The starting design is a 72-residue minibinder with three helices, set against a LytTr DNA-binding domain protein from Bacillota. Every structure and binding verdict here comes from prediction, not measurement.

Target: MRVSIRKVAVPQEEQVVLECMALTPDFVDIQNYCLAKGRSLSGESEGRQRPVYYDEIYYIEAVGEKVFACTANEEVEVKTRLYKLEEQLADFKFVRCSKAFLISLLKIESIRPALNGRYCARMKNGEDVIISRKYARAVRRSIKEALSWSSENI

Starting design: DERRLRRELIEALEELYEELEGSGGSSDEGRLIFFIREAFRRVEEGDVSPSQLRRVRELVHLLRLYSQLQVQ

The two are predicted to dock like this:
């Protein structure tokens, strides 16, 4: 694997380009490292790779054996299990709000009570996501932890 | 601009403060009032950068969600 370095004049020109015949495991590892530094997931749409940035994601949903990152106007498949994404995104204000959902706290517009100890999170894109009874206390705790961290870093 | 953002943040913090005092007292609400006062202090007293203003906006957002998610 050859590596070359080219100096650029402005930060906006900085990039990493992977030139490969196939996405071998080594190239996938390099891609994932770069995406983590860029605060993004590797998504797949129509058989092609594209980055999905954390600040674009409203929620992540497991549907069967597939996992989708849902943005303002599209759903992008990611090839990472929900529990691993939960760990990976914990420091970026994502929290598990039910068996099948991770939700971005920054994309919630409001929260209201629903039936049977559930809560409805109205997302800023107009969608509703349920916070289940089993997860509601954990979501509240995560918001509290995020509050403490934010106040210390102002 | 930054002055308008600061005014909007101060108004939001005042509304949250009044809401929390009106809803009754708990140890969690006391912590929220502390966070509100700290955010006020930072916005009013310091020269804050655009990144710090974004952090205050984020704090205000999280405070609002916390007040809405009342779990026993």
């Amino acid at each position: 694997m050859r590596v070359s370095i080219r100096k650029v004049a402005v930060p906006q020109e900085e990039q990493v380009v992977l030139e490969c015949m196939a996405l071998t495991p080594d190239f996938v590892d390099i891609q994932n490292y770069c995406l983590a530094k860029g605060r993004s997931l590797s998504g797949e749409s129509e058989g092609r790779q594209r980055p999905v940035y954390y600040d674009e994601i409203y929620y992540i949903e497991a549907v069967g054996e597939k996992v989708f990152a849902c943005t303002a106007n599209e759903e992008v498949e990611v090839k990472t299990r929900l529990y691993k994404l939960e760990e990976q995104l914990a420091d970026f204000k994502f929290v598990r709000c039910s068996k099948a959902f991770l939700i971005s706290l920054l994309k919630i517009e409001s929260i209201r009570p629903a039936l049977n100890g559930r809560y409805c999170a109205r997302m800023k894109n107009g969608e509703d996501v349920i916070i289940s009874r089993k997860y509601a206390r954990a979501v509240r705790r995560s918001i509290k932890e995020a509050l403490s961290w934010s106040s210390e870093n102002i | 601009d930054e002055r308008r953002l600061r005014r909007e943040l101060i108004e939001a913090l005042e509304e949250l403060y009044e809401e929390l005092e009106g809803s009754g007292g708990s140890s969690d609400e006391g912590r929220l009032i502390f966070f509100i006062r700290e955010a006020f202090r930072r916005v009013e007293e310091g020269d804050v950068s655009p990144s710090q203003l974004r952090r205050v906006r984020e704090l205000v957002h999280l405070l609002r969600l916390y007040s809405q998610l009342q779990v026993q």

The binder's helix 3 supplies most of the interface, lying across target L106, I108, I111, I143 and L147. Its tail reaches target Y119 and R140, while helix 2 runs beside the target's C-terminal stretch, from K144 to I154. Each mutant is built on and compared with the baseline, the best binder so far.

Q: Binder Q70, in the tail, makes a backbone hydrogen bond to target Y119. Is predicted binding better after Q70W, or not?

A: Not better; it is about the same, and the baseline stays. W70 keeps the bond, probably because a backbone contact depends little on the side chain.

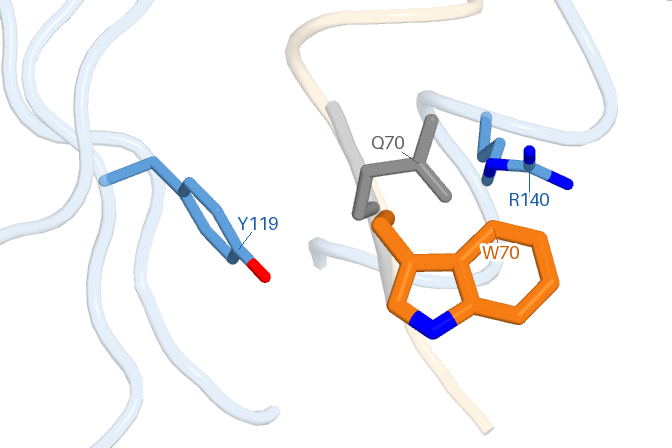
Q70W beside target Y119 and R140, with the old side chain gray, the new one orange and target residues blue. Each close-up shows one of several predicted models, with close polar atoms joined by dashes; the discussion ignores those that don't recur across predictions.

Q: Binder V56 touches target I154, binder L59 meets target L147 and I154, and binder L65 rests on target I108 and I111. Does V56E+L59F+L65K hurt predicted binding?

A: Yes, badly. The mutant cannot be placed reliably, so its contacts are unknown. Putting two charges against isoleucines is a plausible cause, but no single mutation can be blamed.

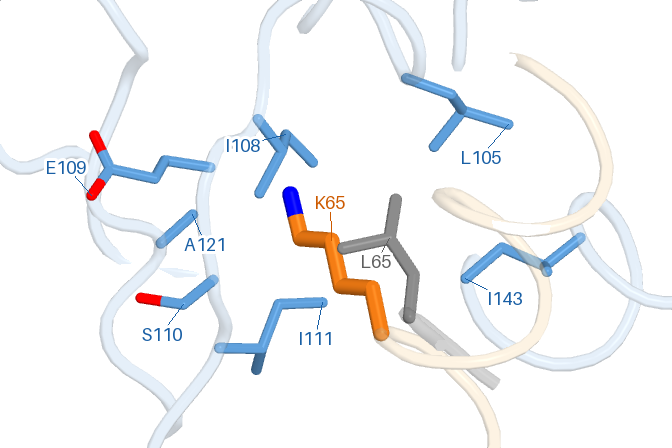
L65K, overlaid on the earlier pose, near target I108, I111 and I143.

Q: Binder E58 forms a salt bridge with target K93. Binder Y66 lies against target R140, I143, K144 and L147, and binder L69 against target I111, Y119, V139 and R140. Is E58S+Y66L+L69K predicted to hold on more tightly?

A: Seemingly not; its modelled grip loosens greatly, and no trustworthy pose emerges. A lost charge pair, a missing ring or a lysine in a largely nonpolar site could each contribute.

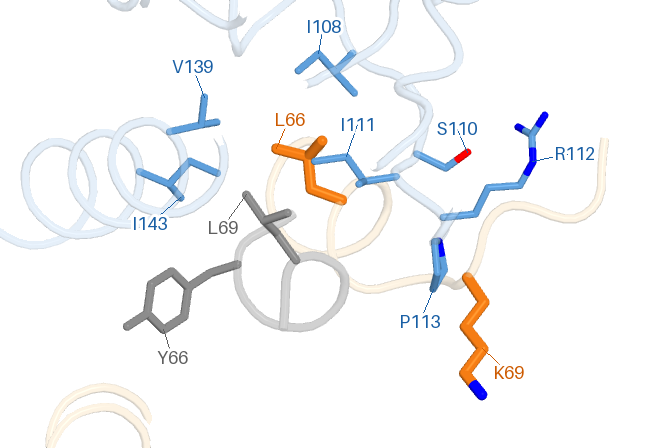
Y66L+L69K, overlaid on the earlier pose, near target I111, V139 and I143.

Q: Binder E38, on helix 2, has no lasting contact with the target. If the binder carried E38H, would its predicted binding get stronger?

A: Yes, it would, and E38H joins the baseline. H38 hydrogen-bonds to the backbone of target S151 and sits against target S151 and I154. The ring likely helps by offering both a packing surface and a hydrogen-bond donor, which charged glutamate lacks.

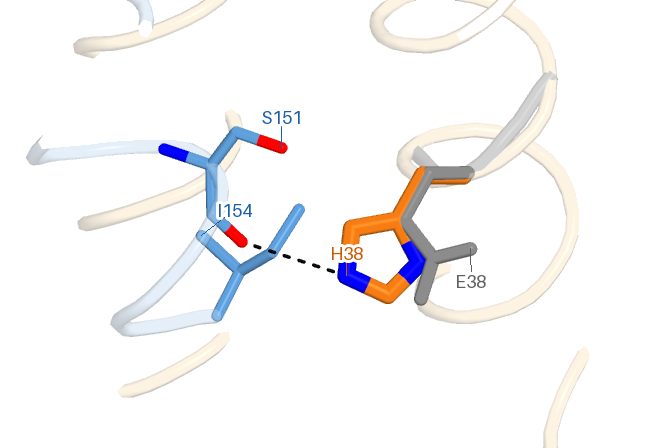
E38H beside target S151 and I154, with the old binder overlaid on the new pose.

Q: Binder R31 grazes target K144 and S148. Binder R55, on helix 3, touches target N153 and forms a salt bridge with target D29, while binder Q70 bonds to target Y119. Claim: R31K+R55I+Q70D is predicted to bind better than the baseline. Agree or disagree?

A: Agree, and all three mutations are carried forward. K31 leans on target K144, D70 keeps the backbone bond, and I55 trades the salt bridge for contact with target S150, N153 and I154. Nonpolar packing at the target's end may explain the gain, though this mutant does not isolate it.

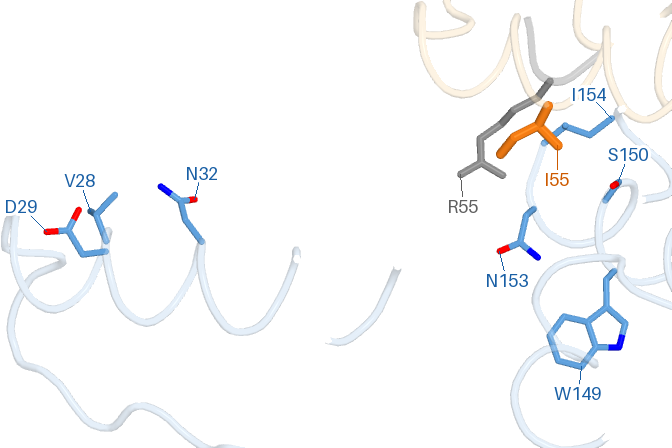
R55I among target D29, S150, N153 and I154.

Q: Binder L59, on helix 3, now touches target S150 and S151. Before L59M goes on an order sheet, is it expected to hurt binding?

A: No, it is essentially neutral, and L59 stays. The flexible methionine also reaches target L147 and I154, but the extra contacts bring no clear gain.

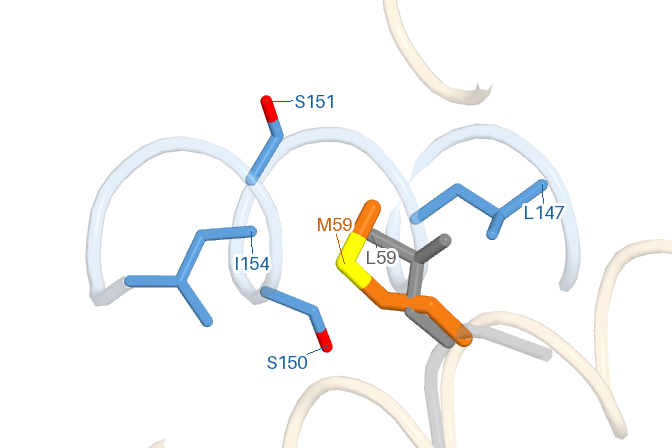
L59M beside target L147, S150, S151 and I154.

Q: Binder L69, just past helix 3, nestles among target I111, Y119, V139 and R140, with a backbone hydrogen bond to the last. Is predicted binding better after L69P, or not?

A: Not. It is far worse. P69 makes no steady contact, and binder L65 loses target I111. Proline probably both vacates a hydrophobic site and restricts the backbone. A need for leucine's nonpolar bulk would also fit the earlier mutant containing L69K.

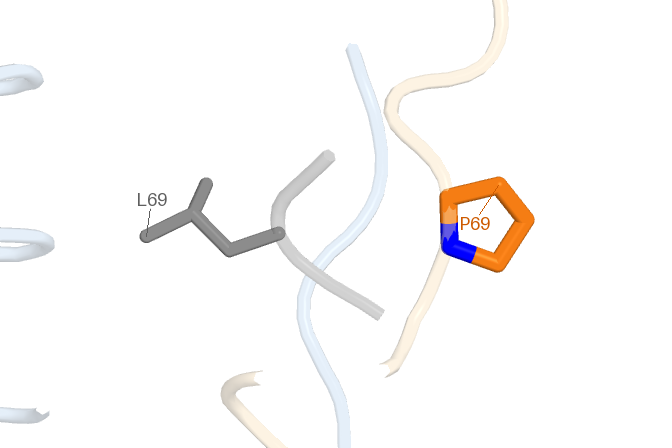
L69P, with the old binder overlaid on the new pose.

Q: Binder F35, on helix 2, covers target L147, S148 and S151. Does F35V hurt computed binding?

A: Yes, it hurts. Of those partners, V35 keeps only target S151. Valine is hydrophobic too, but seems too short to span the surface that the ring covers.

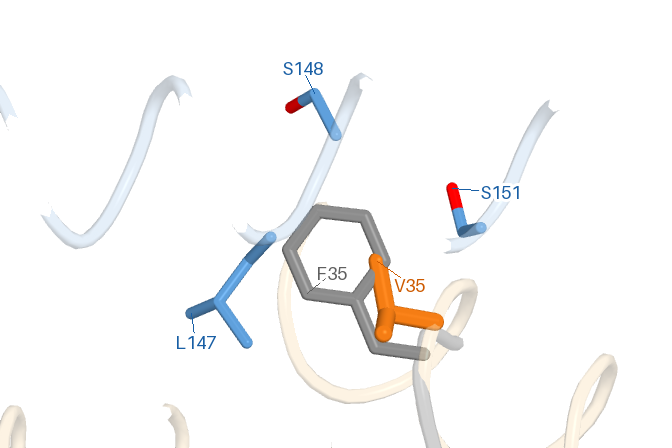
F35V beside target L147, S148 and S151.

Q: Binder A39, on helix 2, only brushes target I154. Is the A39Q mutant predicted to hold the target more tightly?

A: Seemingly not; its modelled grip loosens sharply. Q39 still only brushes target I154, while binder F35 loses target L147 and binder H38 loses its bond and packing with target S151. The larger polar side chain may disturb how helix 2 seats.

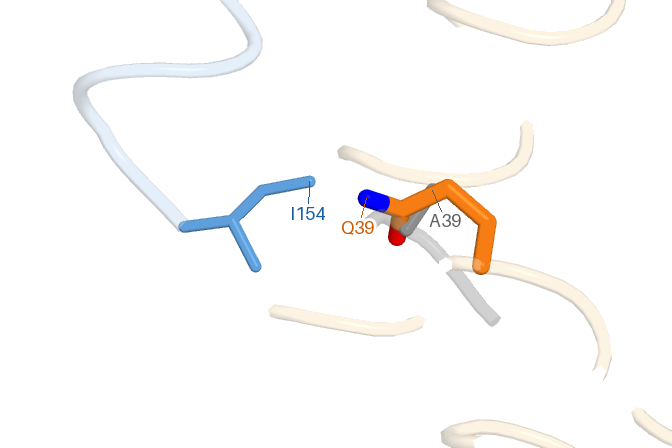
A39Q beside target I154.

Q: Binder V71, in the tail, contacts target Y119, A136, R137 and R140. With V71E, would predicted binding get stronger?

A: No, it would stay about the same, so V71 remains. E71 touches only target R140. Binder D28 gains a salt bridge to that arginine and binder D70 a hydrogen bond to target Y119, which may offset the lost packing.

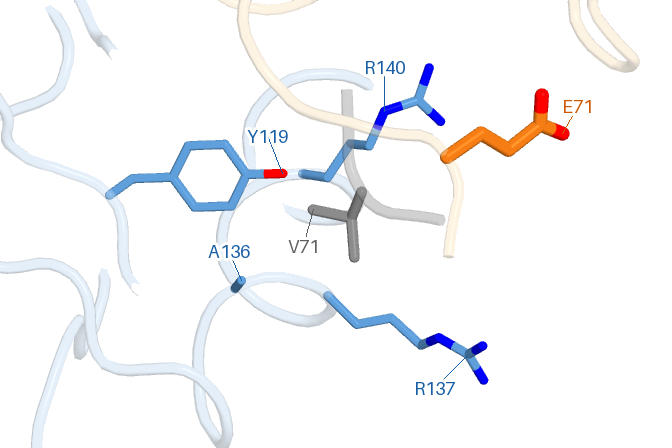
V71E near target Y119, A136, R137 and R140.

Q: Binder I55 sits against target S150, N153 and I154. Claim: I55T makes a better predicted binder than the baseline. Agree or disagree?

A: Disagree; it is predicted to bind worse. T55 keeps target S150 and I154 but loses N153, and binder Q52 slips off target I154. Threonine is branched like isoleucine but smaller and polar, which suggests that nonpolar bulk matters here.

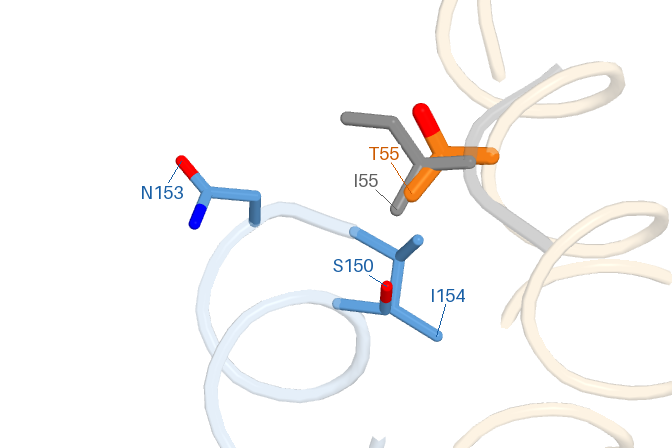
I55T beside target S150, N153 and I154.

Q: Binder A39 grazes target I154, binder L59 meets target S150 and S151, and binder Y66 spans target R140, I143, K144 and L147. Before anyone orders A39Q+L59M+Y66L, is it expected to hurt binding?

A: Yes, predicted binding suffers greatly. M59 gains target L147, but L66 and binder F35 lose it, and binder H38 again loses its hydrogen bond. A39Q causes a large drop alone and could account for this one, leaving the effect of Y66L unresolved.

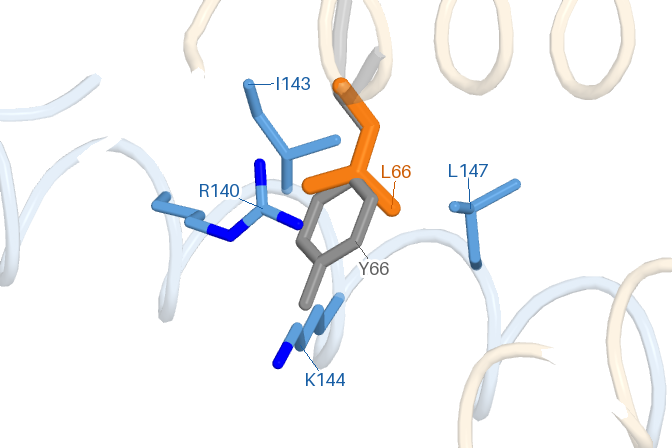
Y66L beside target R140, I143, K144 and L147.

Q: Binder H38 bonds to the backbone of target S151 and touches target S151 and I154. Is predicted binding better after H38S, or not?

A: Not. It is worse. S38 scarcely reaches either partner. Serine can form hydrogen bonds, but it and glutamate both trail histidine, so the ring's reach and shape probably count too.

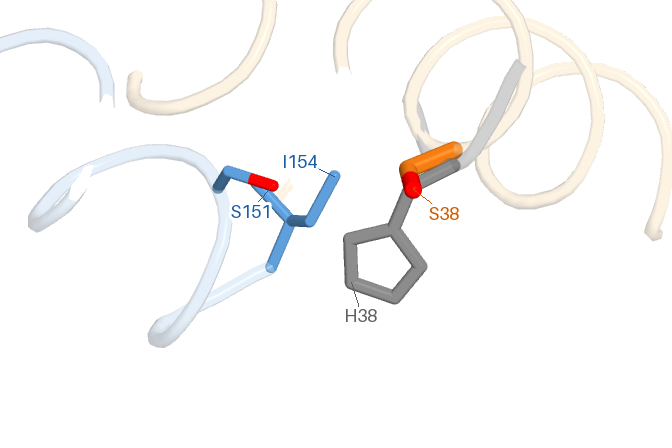
H38S beside target S151 and I154.

Q: Binder F34 skims target S151, and binder L62 sits among target L105, I143, A146 and L147. Binder Y66 lies along the target helix from R140 to L147. Does F34N+L62F+Y66R hurt modelled binding?

A: Yes, it hurts. N34 has no stable contact, F62 gains target K93 and L106 but leaves I143, and R66 keeps only target L147. Arginine may be unwelcome near the positive target R140 and K144, although the three effects cannot be separated.

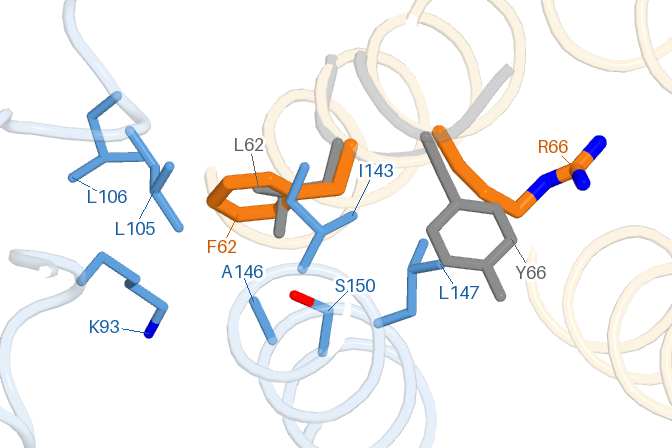
L62F+Y66R near target K93, L105, L106, I143 and L147.

Q: Binder E14, on helix 1, has no steady target contact, binder D28 pairs with target K144, and binder Y66 covers target R140, I143, K144 and L147. Is E14A+D28L+Y66A predicted to hold on more tightly?

A: Seemingly not; its computed grip loosens. Neither A14 nor L28 engages the target, and A66 only grazes target I143 and L147. The missing salt bridge, the much smaller side chain at 66, or both may be responsible.

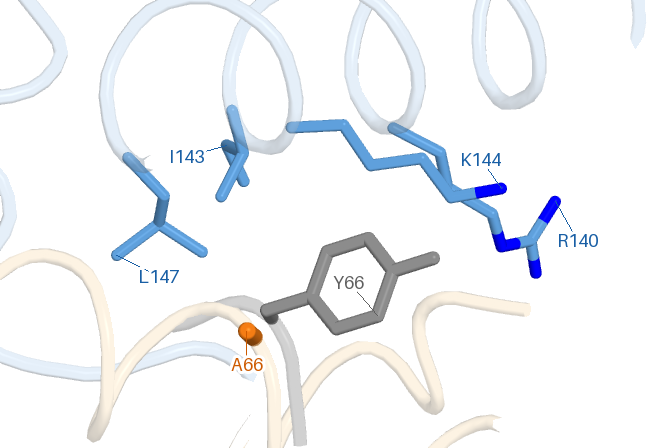
Y66A beside target R140, I143, K144 and L147.

Q: Binder R42, on helix 2, lies against target I154 and hydrogen-bonds to its backbone. If the binder carried R42F, would predicted binding strengthen?

A: No, it would weaken instead. F42 still touches target I154 but cannot make the bond, and binder I55 loses target N153. That I154 ends the modelled target chain, so a positive hydrogen-bond donor plausibly suits it better than a nonpolar ring.

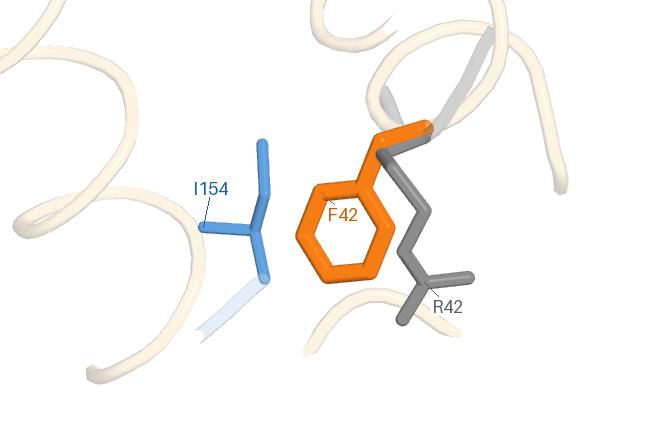
R42F beside target I154.

Q: Binder G30 makes no steady target contact. Binder Y66 covers target R140, I143, K144 and L147, and binder V71 meets target Y119, A136, R137 and R140. Claim: G30E+Y66L+V71A is predicted to beat the baseline. Agree or disagree?

A: Disagree; it is about equal and is not kept. E30 and A71 have no lasting contacts, the tail loses backbone bonds, and L66 retains target I143 and K144. A new salt bridge from binder D70 to target R140 may compensate, but the contacts do not fully explain the result. Leucine at 66 appears tolerable, at least in this combination.

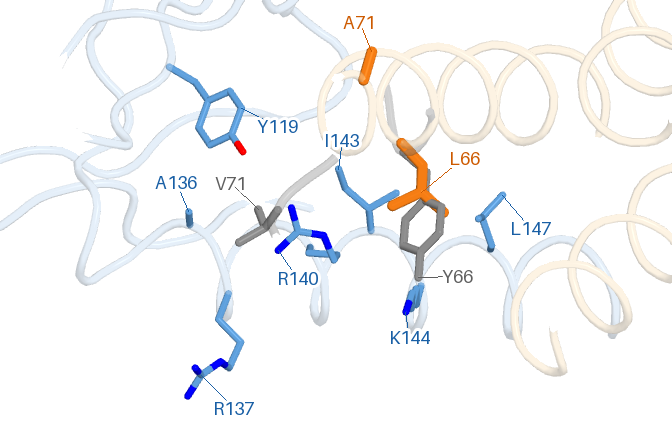
Y66L+V71A near target Y119, R137, R140, I143, K144 and L147.

The best design overall carries R31K+E38H+R55I+Q70D. It is predicted to bind far better than the start, with a confidently modelled interface.

Final design: DERRLRRELIEALEELYEELEGSGGSSDEGKLIFFIRHAFRRVEEGDVSPSQLRIVRELVHLLRLYSQLDVQ

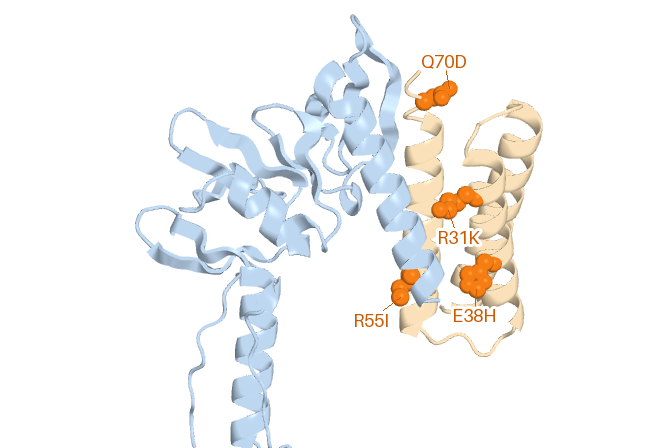
The final complex, with the target pale blue, the binder pale orange and side chains that differ from the start as orange spheres.

For this target, the predictions favor a hydrophobic face along helix 3 and just beyond it, with binder L62, L65, Y66 and L69 covering target I108, I111, V139, I143 and L147. Of these binder positions, only 69 is tested alone. Position 66 seems to accept tyrosine or leucine, while alanine and arginine appear only in combinations with weaker predicted binding.

Around the target's C-terminus, they favor a large aromatic at binder position 35, histidine at 38, a small residue at 39, a hydrogen-bonding arginine at 42 and a nonpolar isoleucine at 55. Binder position 59 accepts leucine or methionine, and tail positions 70 and 71 tolerate varied side chains. The predictions argue against shrinking 35, 38 or 55, placing glutamine at 39, removing the donor at 42 or putting proline at 69. Less certainly, they also argue against adding charges at the hydrophobic positions 56, 65 and 69.